Student: The target is segregation and condensation protein B: METKRVIEAILFCSKDPVSLEKLMGVLPKETNRSIRHALEELASEYEKENRSFQLMEVAGGYQLATRPEYMEMVMKFFRKKRPKLSLPALETVSIIAYKQPVTRAEIERIRGVGVEGVLDTLLDRNLIRVAGRAKKPGGPLLYRTTREFLKYFDLKSLGDLPRIEPPHEGD

The starting minibinder is: NLKKMIEFLEEALEILEEIIEAAEEIFDSEDLSEDEKIEIIKFIKFLEKIYNNLYRLLLKAKYEFHLEKAFKRKKKK

Backbone model:
Amino acid sequence: METKRVIEAILFCSKDPVSLEKLMGVLPKETNRSIRHALEELASEYEKENRSFQLMEVAGGYQLATRPEYMEMVMKFFRKKRPKLSLPALETVSIIAYKQPVTRAEIERIRGVGVEGVLDTLLDRNLIRVAGRAKKPGGPLLYRTTREFLKYFDLKSLGDLPRIEPPHEGD
Amino acid sequence: NLKKMIEFLEEALEILEEIIEAAEEIFDSEDLSEDEKIEIIKFIKFLEKIYNNLYRLLLKAKYEFHLEKAFKRKKKK
Repeated sequence: METKRVIEAILFCSKDPVSLEKLMGVLPKETNRSIRHALEELASEYEKENRSFQLMEVAGGYQLATRPEYMEMVMKFFRKKRPKLSLPALETVSIIAYKQPVTRAEIERIRGVGVEGVLDTLLDRNLIRVAGRAKKPGGPLLYRTTREFLKYFDLKSLGDLPRIEPPHEGD
Repeated sequence: NLKKMIEFLEEALEILEEIIEAAEEIFDSEDLSEDEKIEIIKFIKFLEKIYNNLYRLLLKAKYEFHLEKAFKRKKKK
């Protein structure tokens, strides 16, 4: 493995500046000089290739950071605001997330109120979808969450939803 | 205490929104060094992660609250 690429991988994955001492600890066959040369090579390479990021020495360590000319656009990306869900919408989508596939009647039974308008809102925002019809008289629609729901709640999959504990037997 | 958990989460999320907004204003309105701008971006990213975690806990708490209420309505019959 090439030393400068190992260092680059470490810096890429690190949240905080990485000290020369820490780099030497992970690369025991390398000298102080060889690691510094690798860091200098990385810095030179990023500049010569006009990369969007740079090598910075900060607080006694090294880190990869966005170049100044891109900081405004990076900030714009992170300040993206997704419209908040109303209280009824949050309550309804929570039921769908944990009970899916689920009909409107089943949702209304849990909430104790009608949910027509809230379901329309969730459908319009593509947080839920129709996933077929229940095998019951009338064939009522079944609802499930979408990939946009996973994005909205920053989940990799439905399996990453916080776990529900069953009702306590002692209560 | 599920109701108290919901109230706590809602309040915490509101506070986080205010802190994030303040950090965004500092980023926009201050003559900051490169290092300072990087640290503000990292700070916002960290707070957004906490926000998302708490928001998912609020989602869970809302479901549990309504499930508990629905269960109590069935028992009244």

Where do they meet?

Tutor: The binder's second helix runs from the target's M71, M75 and F78, past L90 and F153, to I95 and I110. Its first helix lies beside target M75 and R79. All structures and binding effects here are computed, not measured. Each design mutates the template, the best binder so far.

Student: What does K37E/Y63W do? K37 touches target M71, and Y63 sits among target S94, I95, Y98, K99 and I164.

Tutor: Predicted affinity decreases sharply, and no reliable complex emerges. Tryptophan may be too bulky there, but the charge reversal could also be responsible.

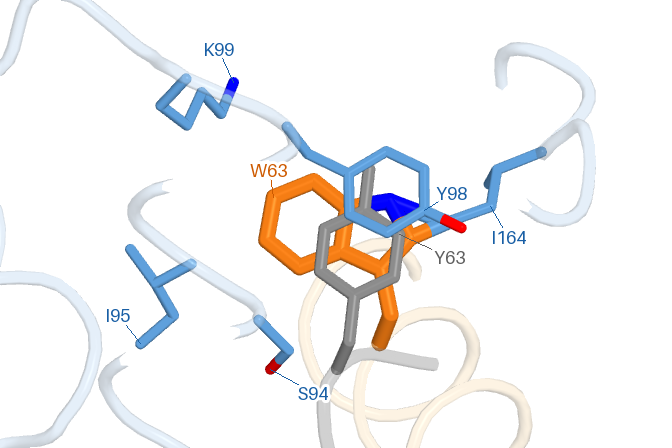
Y63W, with the old side chain gray, the new one orange, and target S94, I95, Y98, K99 and I164 blue. The close-ups each come from a single predicted structure, whose polar contacts are dashed; some don't hold up in repeat predictions, and the text doesn't count them.

Student: And L59M/Y63H? Besides that tyrosine, it changes a leucine resting against target S94, F149 and F153.

Tutor: The predicted effect is strongly negative, leaving the binder's placement uncertain. Either mutation might disturb closely fitted packing.

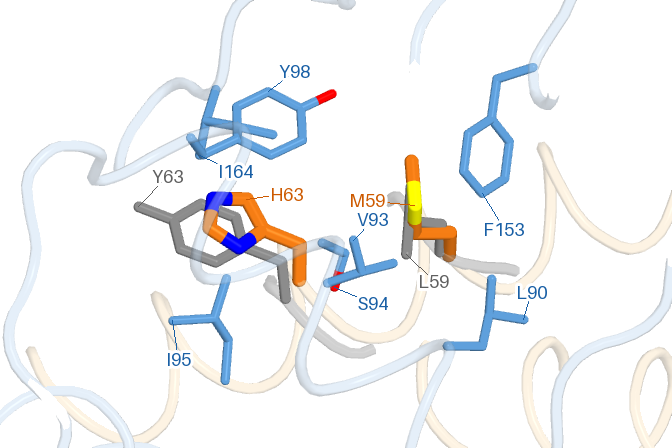
L59M/Y63H near target S94, I95, Y98 and F153.

Student: K42 hydrogen-bonds to the target's Q63 and K15 backbone. What about K42F?

Tutor: It is predicted to weaken binding. Phenylalanine trades those bonds for contact with target M56, and a large ring may suit this partly polar spot poorly.

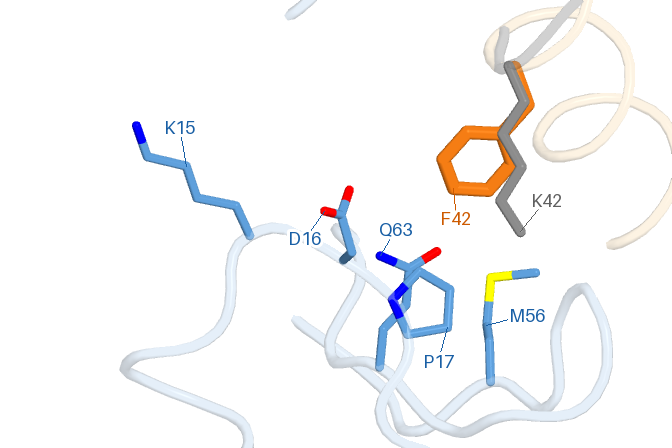
K42F beside target K15, M56 and Q63.

Student: And K42N, at the same spot?

Tutor: Predicted affinity is about unchanged, so the starting template stays. Asparagine finds no lasting partner, which suggests the lysine's hydrogen bonds are dispensable.

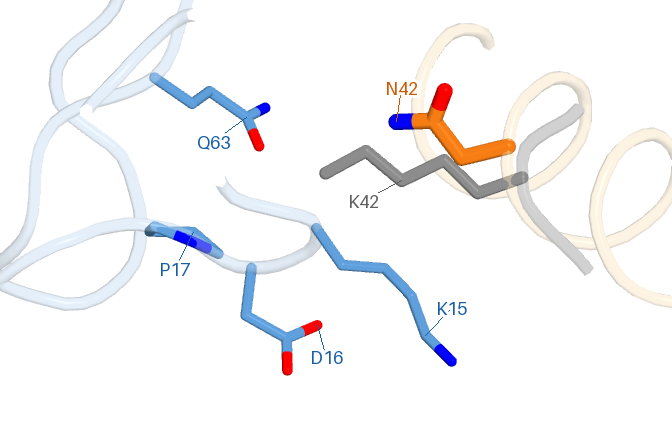
K42N beside target K15 and Q63.

Student: E17D/E34D shortens two acids. E17 forms a salt bridge with target K84, while E34 lies against target P68 and M71.

Tutor: The predicted effect is neutral, and neither is kept. D17 pairs with target K81 and K84, and D34 retains its neighbours, so the shorter acids seem to do similar work.

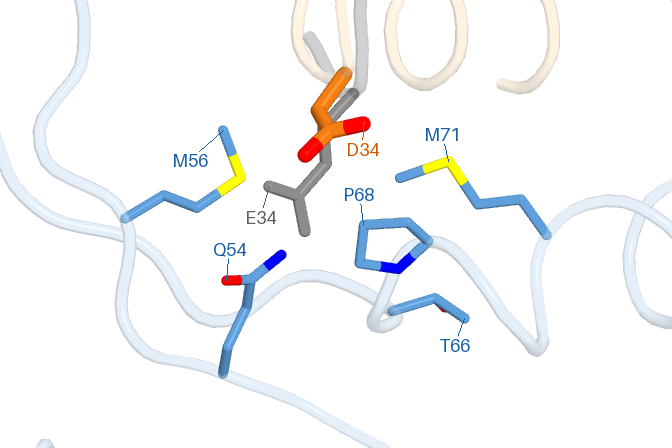
E34D near target P68 and M71.

Student: What if E34R puts a positive charge by P68 and M71 on the target?

Tutor: Predicted affinity decreases. R34 has no stable contact, and binder E24, K37 and I38 lose packing too. A long, basic side chain may unsettle this end of the interface.

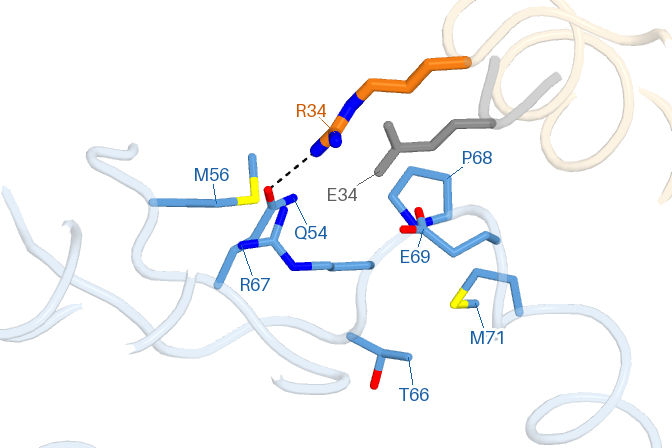
E34R near target Q54, P68 and M71.

Student: In I44V/Y51F, I44 touches target M75, while Y51 has no consistent partner. What happens?

Tutor: The pair is predicted to strengthen binding, and this becomes the template. V44 touches target M75 and R79, and F51 meets target R82. Binder E17 switches from target K84 to R79, while binder D28 loses both its bridge to R79 and its closeness to the like-charged target E72. The helices may settle more comfortably, though neither mutation can be credited alone.

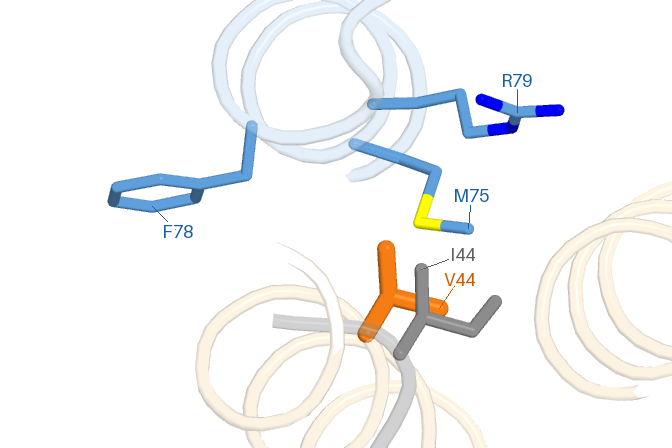
I44V beside target M75, F78 and R79.

Student: How about I40V? I40 only grazes target M75.

Tutor: Predicted binding holds steady, and the template stays. Valine grazes M75 too, so the missing methyl group probably contributes little.

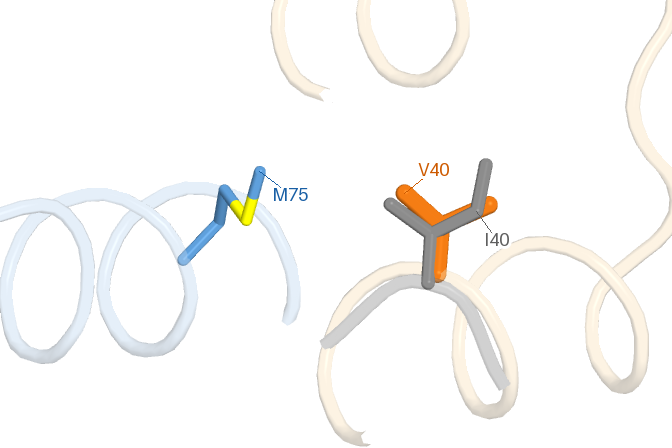
I40V near target M75.

Student: I41 nestles among target M71, V74, M75 and F78. What does I41R do?

Tutor: It is predicted to diminish binding greatly. Of those partners, arginine keeps only M71. This hydrophobic patch probably accommodates a charge poorly.

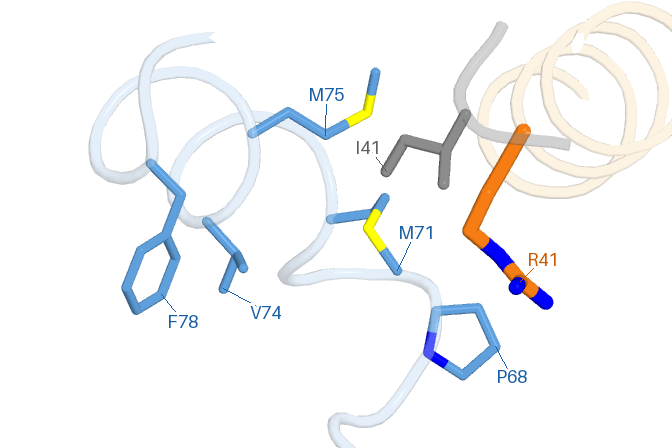
I41R among target M71, V74, M75 and F78.

Student: And H66A? The histidine leans on target E91 and hydrogen-bonds to it.

Tutor: Predicted affinity increases, so H66A joins the template. A66 sits against target E91 and I95, binder L67 reaches target I110, and binder K69 replaces K62 as the salt-bridge partner of E91. A smaller side chain may let the helix fit more snugly, outweighing the lost hydrogen bond.

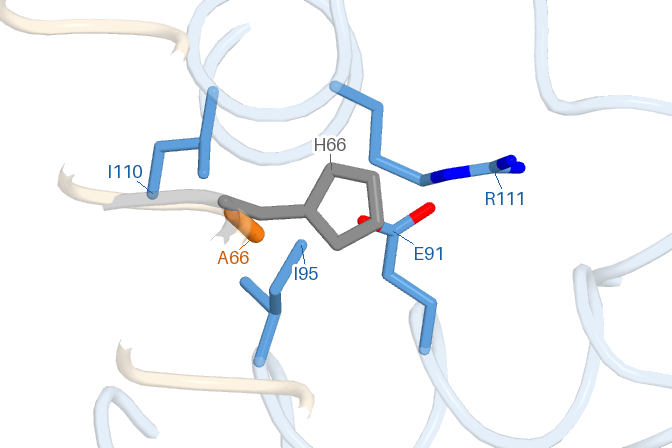
H66A near target E91, I95 and I110.

Student: A70 touches target I110. What comes of A70M?

Tutor: There is little predicted change, and it is not kept. Methionine also reaches target R109, but extra contact near the interface's edge apparently adds little.

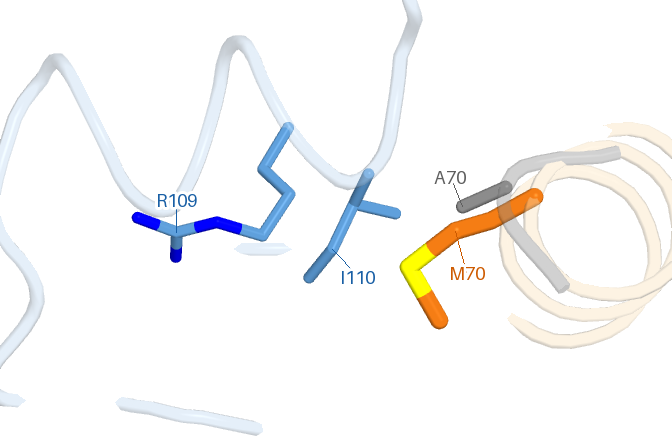
A70M beside target R109 and I110.

Student: What about Y55T? Y55 lies against target L90, Y152 and F153, with a hydrogen bond to Y152.

Tutor: The predicted effect is negative. Threonine retains only F153, probably because it is too short to span the surface the ring covers.

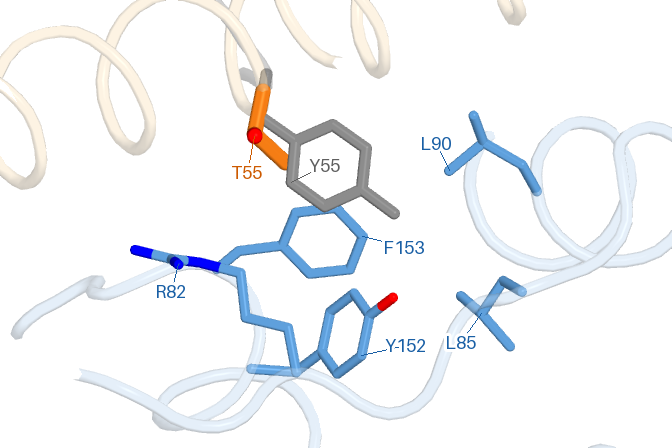
Y55T near target L90, Y152 and F153.

Student: R56 hydrogen-bonds to the target backbone at F153 and D154 and touches L155 and P162. How does R56H fare?

Tutor: Predicted affinity stays level, and the template keeps arginine. Histidine loses the D154 bond but preserves the other contacts, which seems sufficient.

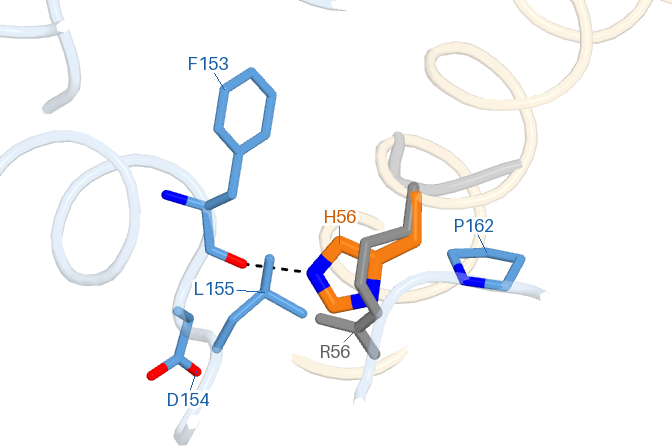
R56H beside target F153, D154, L155 and P162.

Student: And E21T/E34D? E21 just brushes target R79, and E34 now hydrogen-bonds to target Q54 alongside its P68 and M71 contacts.

Tutor: The predicted effect is negligible, so neither is carried forward. T21 gains a hydrogen bond to R79, while D34 keeps its packing but loses Q54. These changes may cancel, or both may be minor.

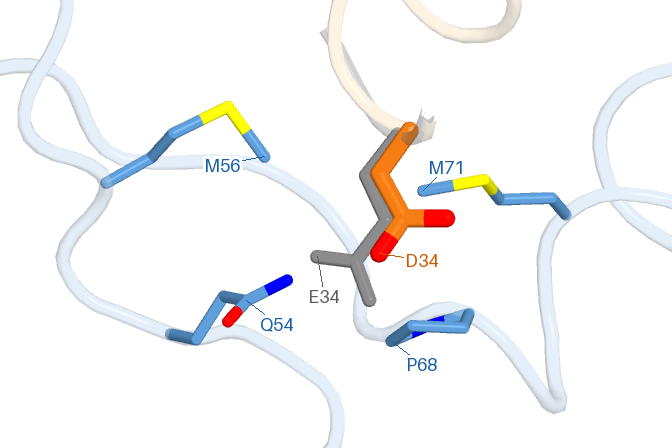
E34D near target Q54, P68 and M71.

Student: Consider E24L/F51H. E24 touches target M75 and forms a salt bridge with R79, and F51 rests on target R82.

Tutor: This design is predicted to weaken binding. L24 keeps the packing without the bridge, H51 hardly reaches R82, and binder E17 and I20 lose hold of R79. Poorer engagement of either target arginine could explain it.

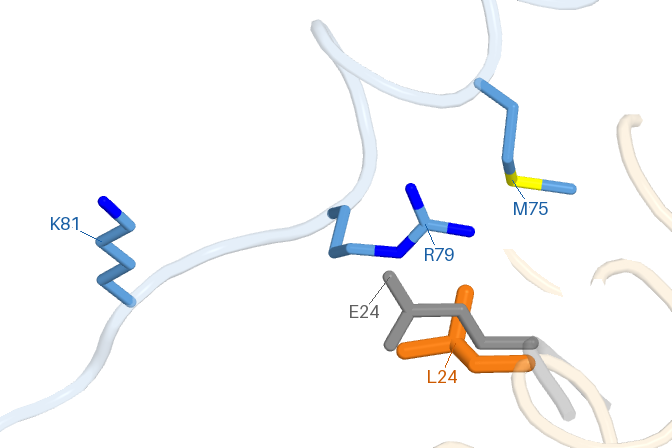
E24L beside target M75, R79 and K81.

Student: What of E17A/Y63R? E17 pairs with target R79, and Y63 occupies its site by target I95, Y98 and I164, with a backbone hydrogen bond to S94.

Tutor: A large decrease in affinity is predicted, with no trustworthy pose to read contacts from. Losing the tyrosine's fit is a plausible cause, though losing the acid may contribute.

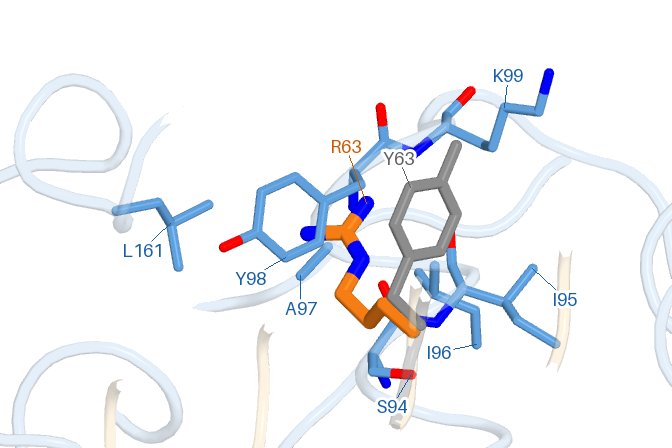
Y63R laid onto the template's pose, near target S94, I95, Y98 and K99.

Student: And E17R/L59N? It changes the same acid and the leucine facing target S94, F149 and F153.

Tutor: It is predicted to diminish binding severely, and the binder cannot be placed with confidence. Asparagine may be too polar for the target's phenylalanines, or R17 may repel target R79.

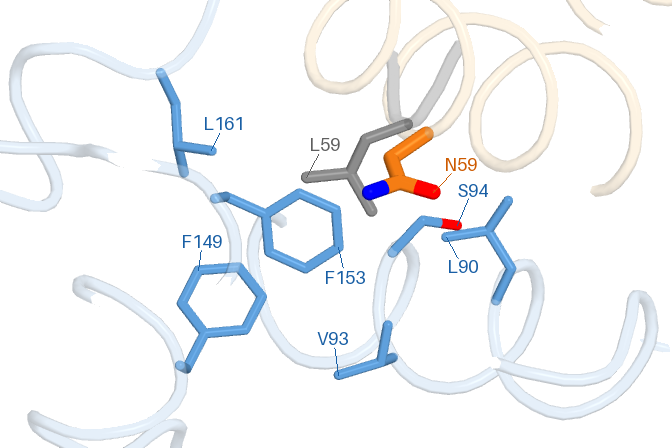
L59N laid onto the template's pose, near target S94, F149 and F153.

Student: Which design comes out best overall?

Tutor: The one carrying I44V/Y51F/H66A. Its predicted binding is far better than the start's, and its interface is confidently modelled: NLKKMIEFLEEALEILEEIIEAAEEIFDSEDLSEDEKIEIIKFVKFLEKIFNNLYRLLLKAKYEFALEKAFKRKKKK

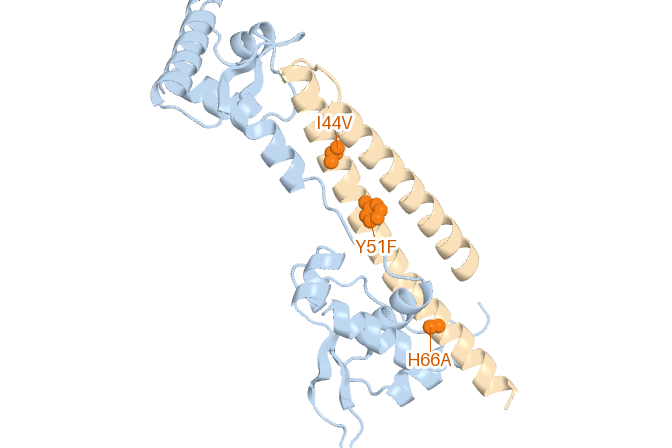
The final complex, with the target pale blue, the binder pale orange, and I44V, Y51F and H66A as orange spheres.

Student: So what does this target want from a binder?

Tutor: The predictions favor a helix with well-fitted hydrophobic and aromatic side chains: I41 on the target's M71, V74, M75 and F78 patch, and Y55 across target L90, Y152 and F153. Single mutations support both. L59 against target F149 and F153, and Y63 by target I95 and Y98, also look important, although that evidence comes only from paired mutations.

They also favor a small residue at binder position 66, facing target E91 and I95, and V44 together with F51. Acids at binder positions 17 and 24 plausibly complement target R79, and either acid serves at 34. Binder positions 40, 42, 56 and 70 tolerate some change without predicted gain.

The things to avoid are arginine at 34 or 41, phenylalanine at 42, a short polar residue at 55, and probably changes to the shape or polarity of L59 and Y63. Overall, fit appears to matter more than any individual hydrogen bond.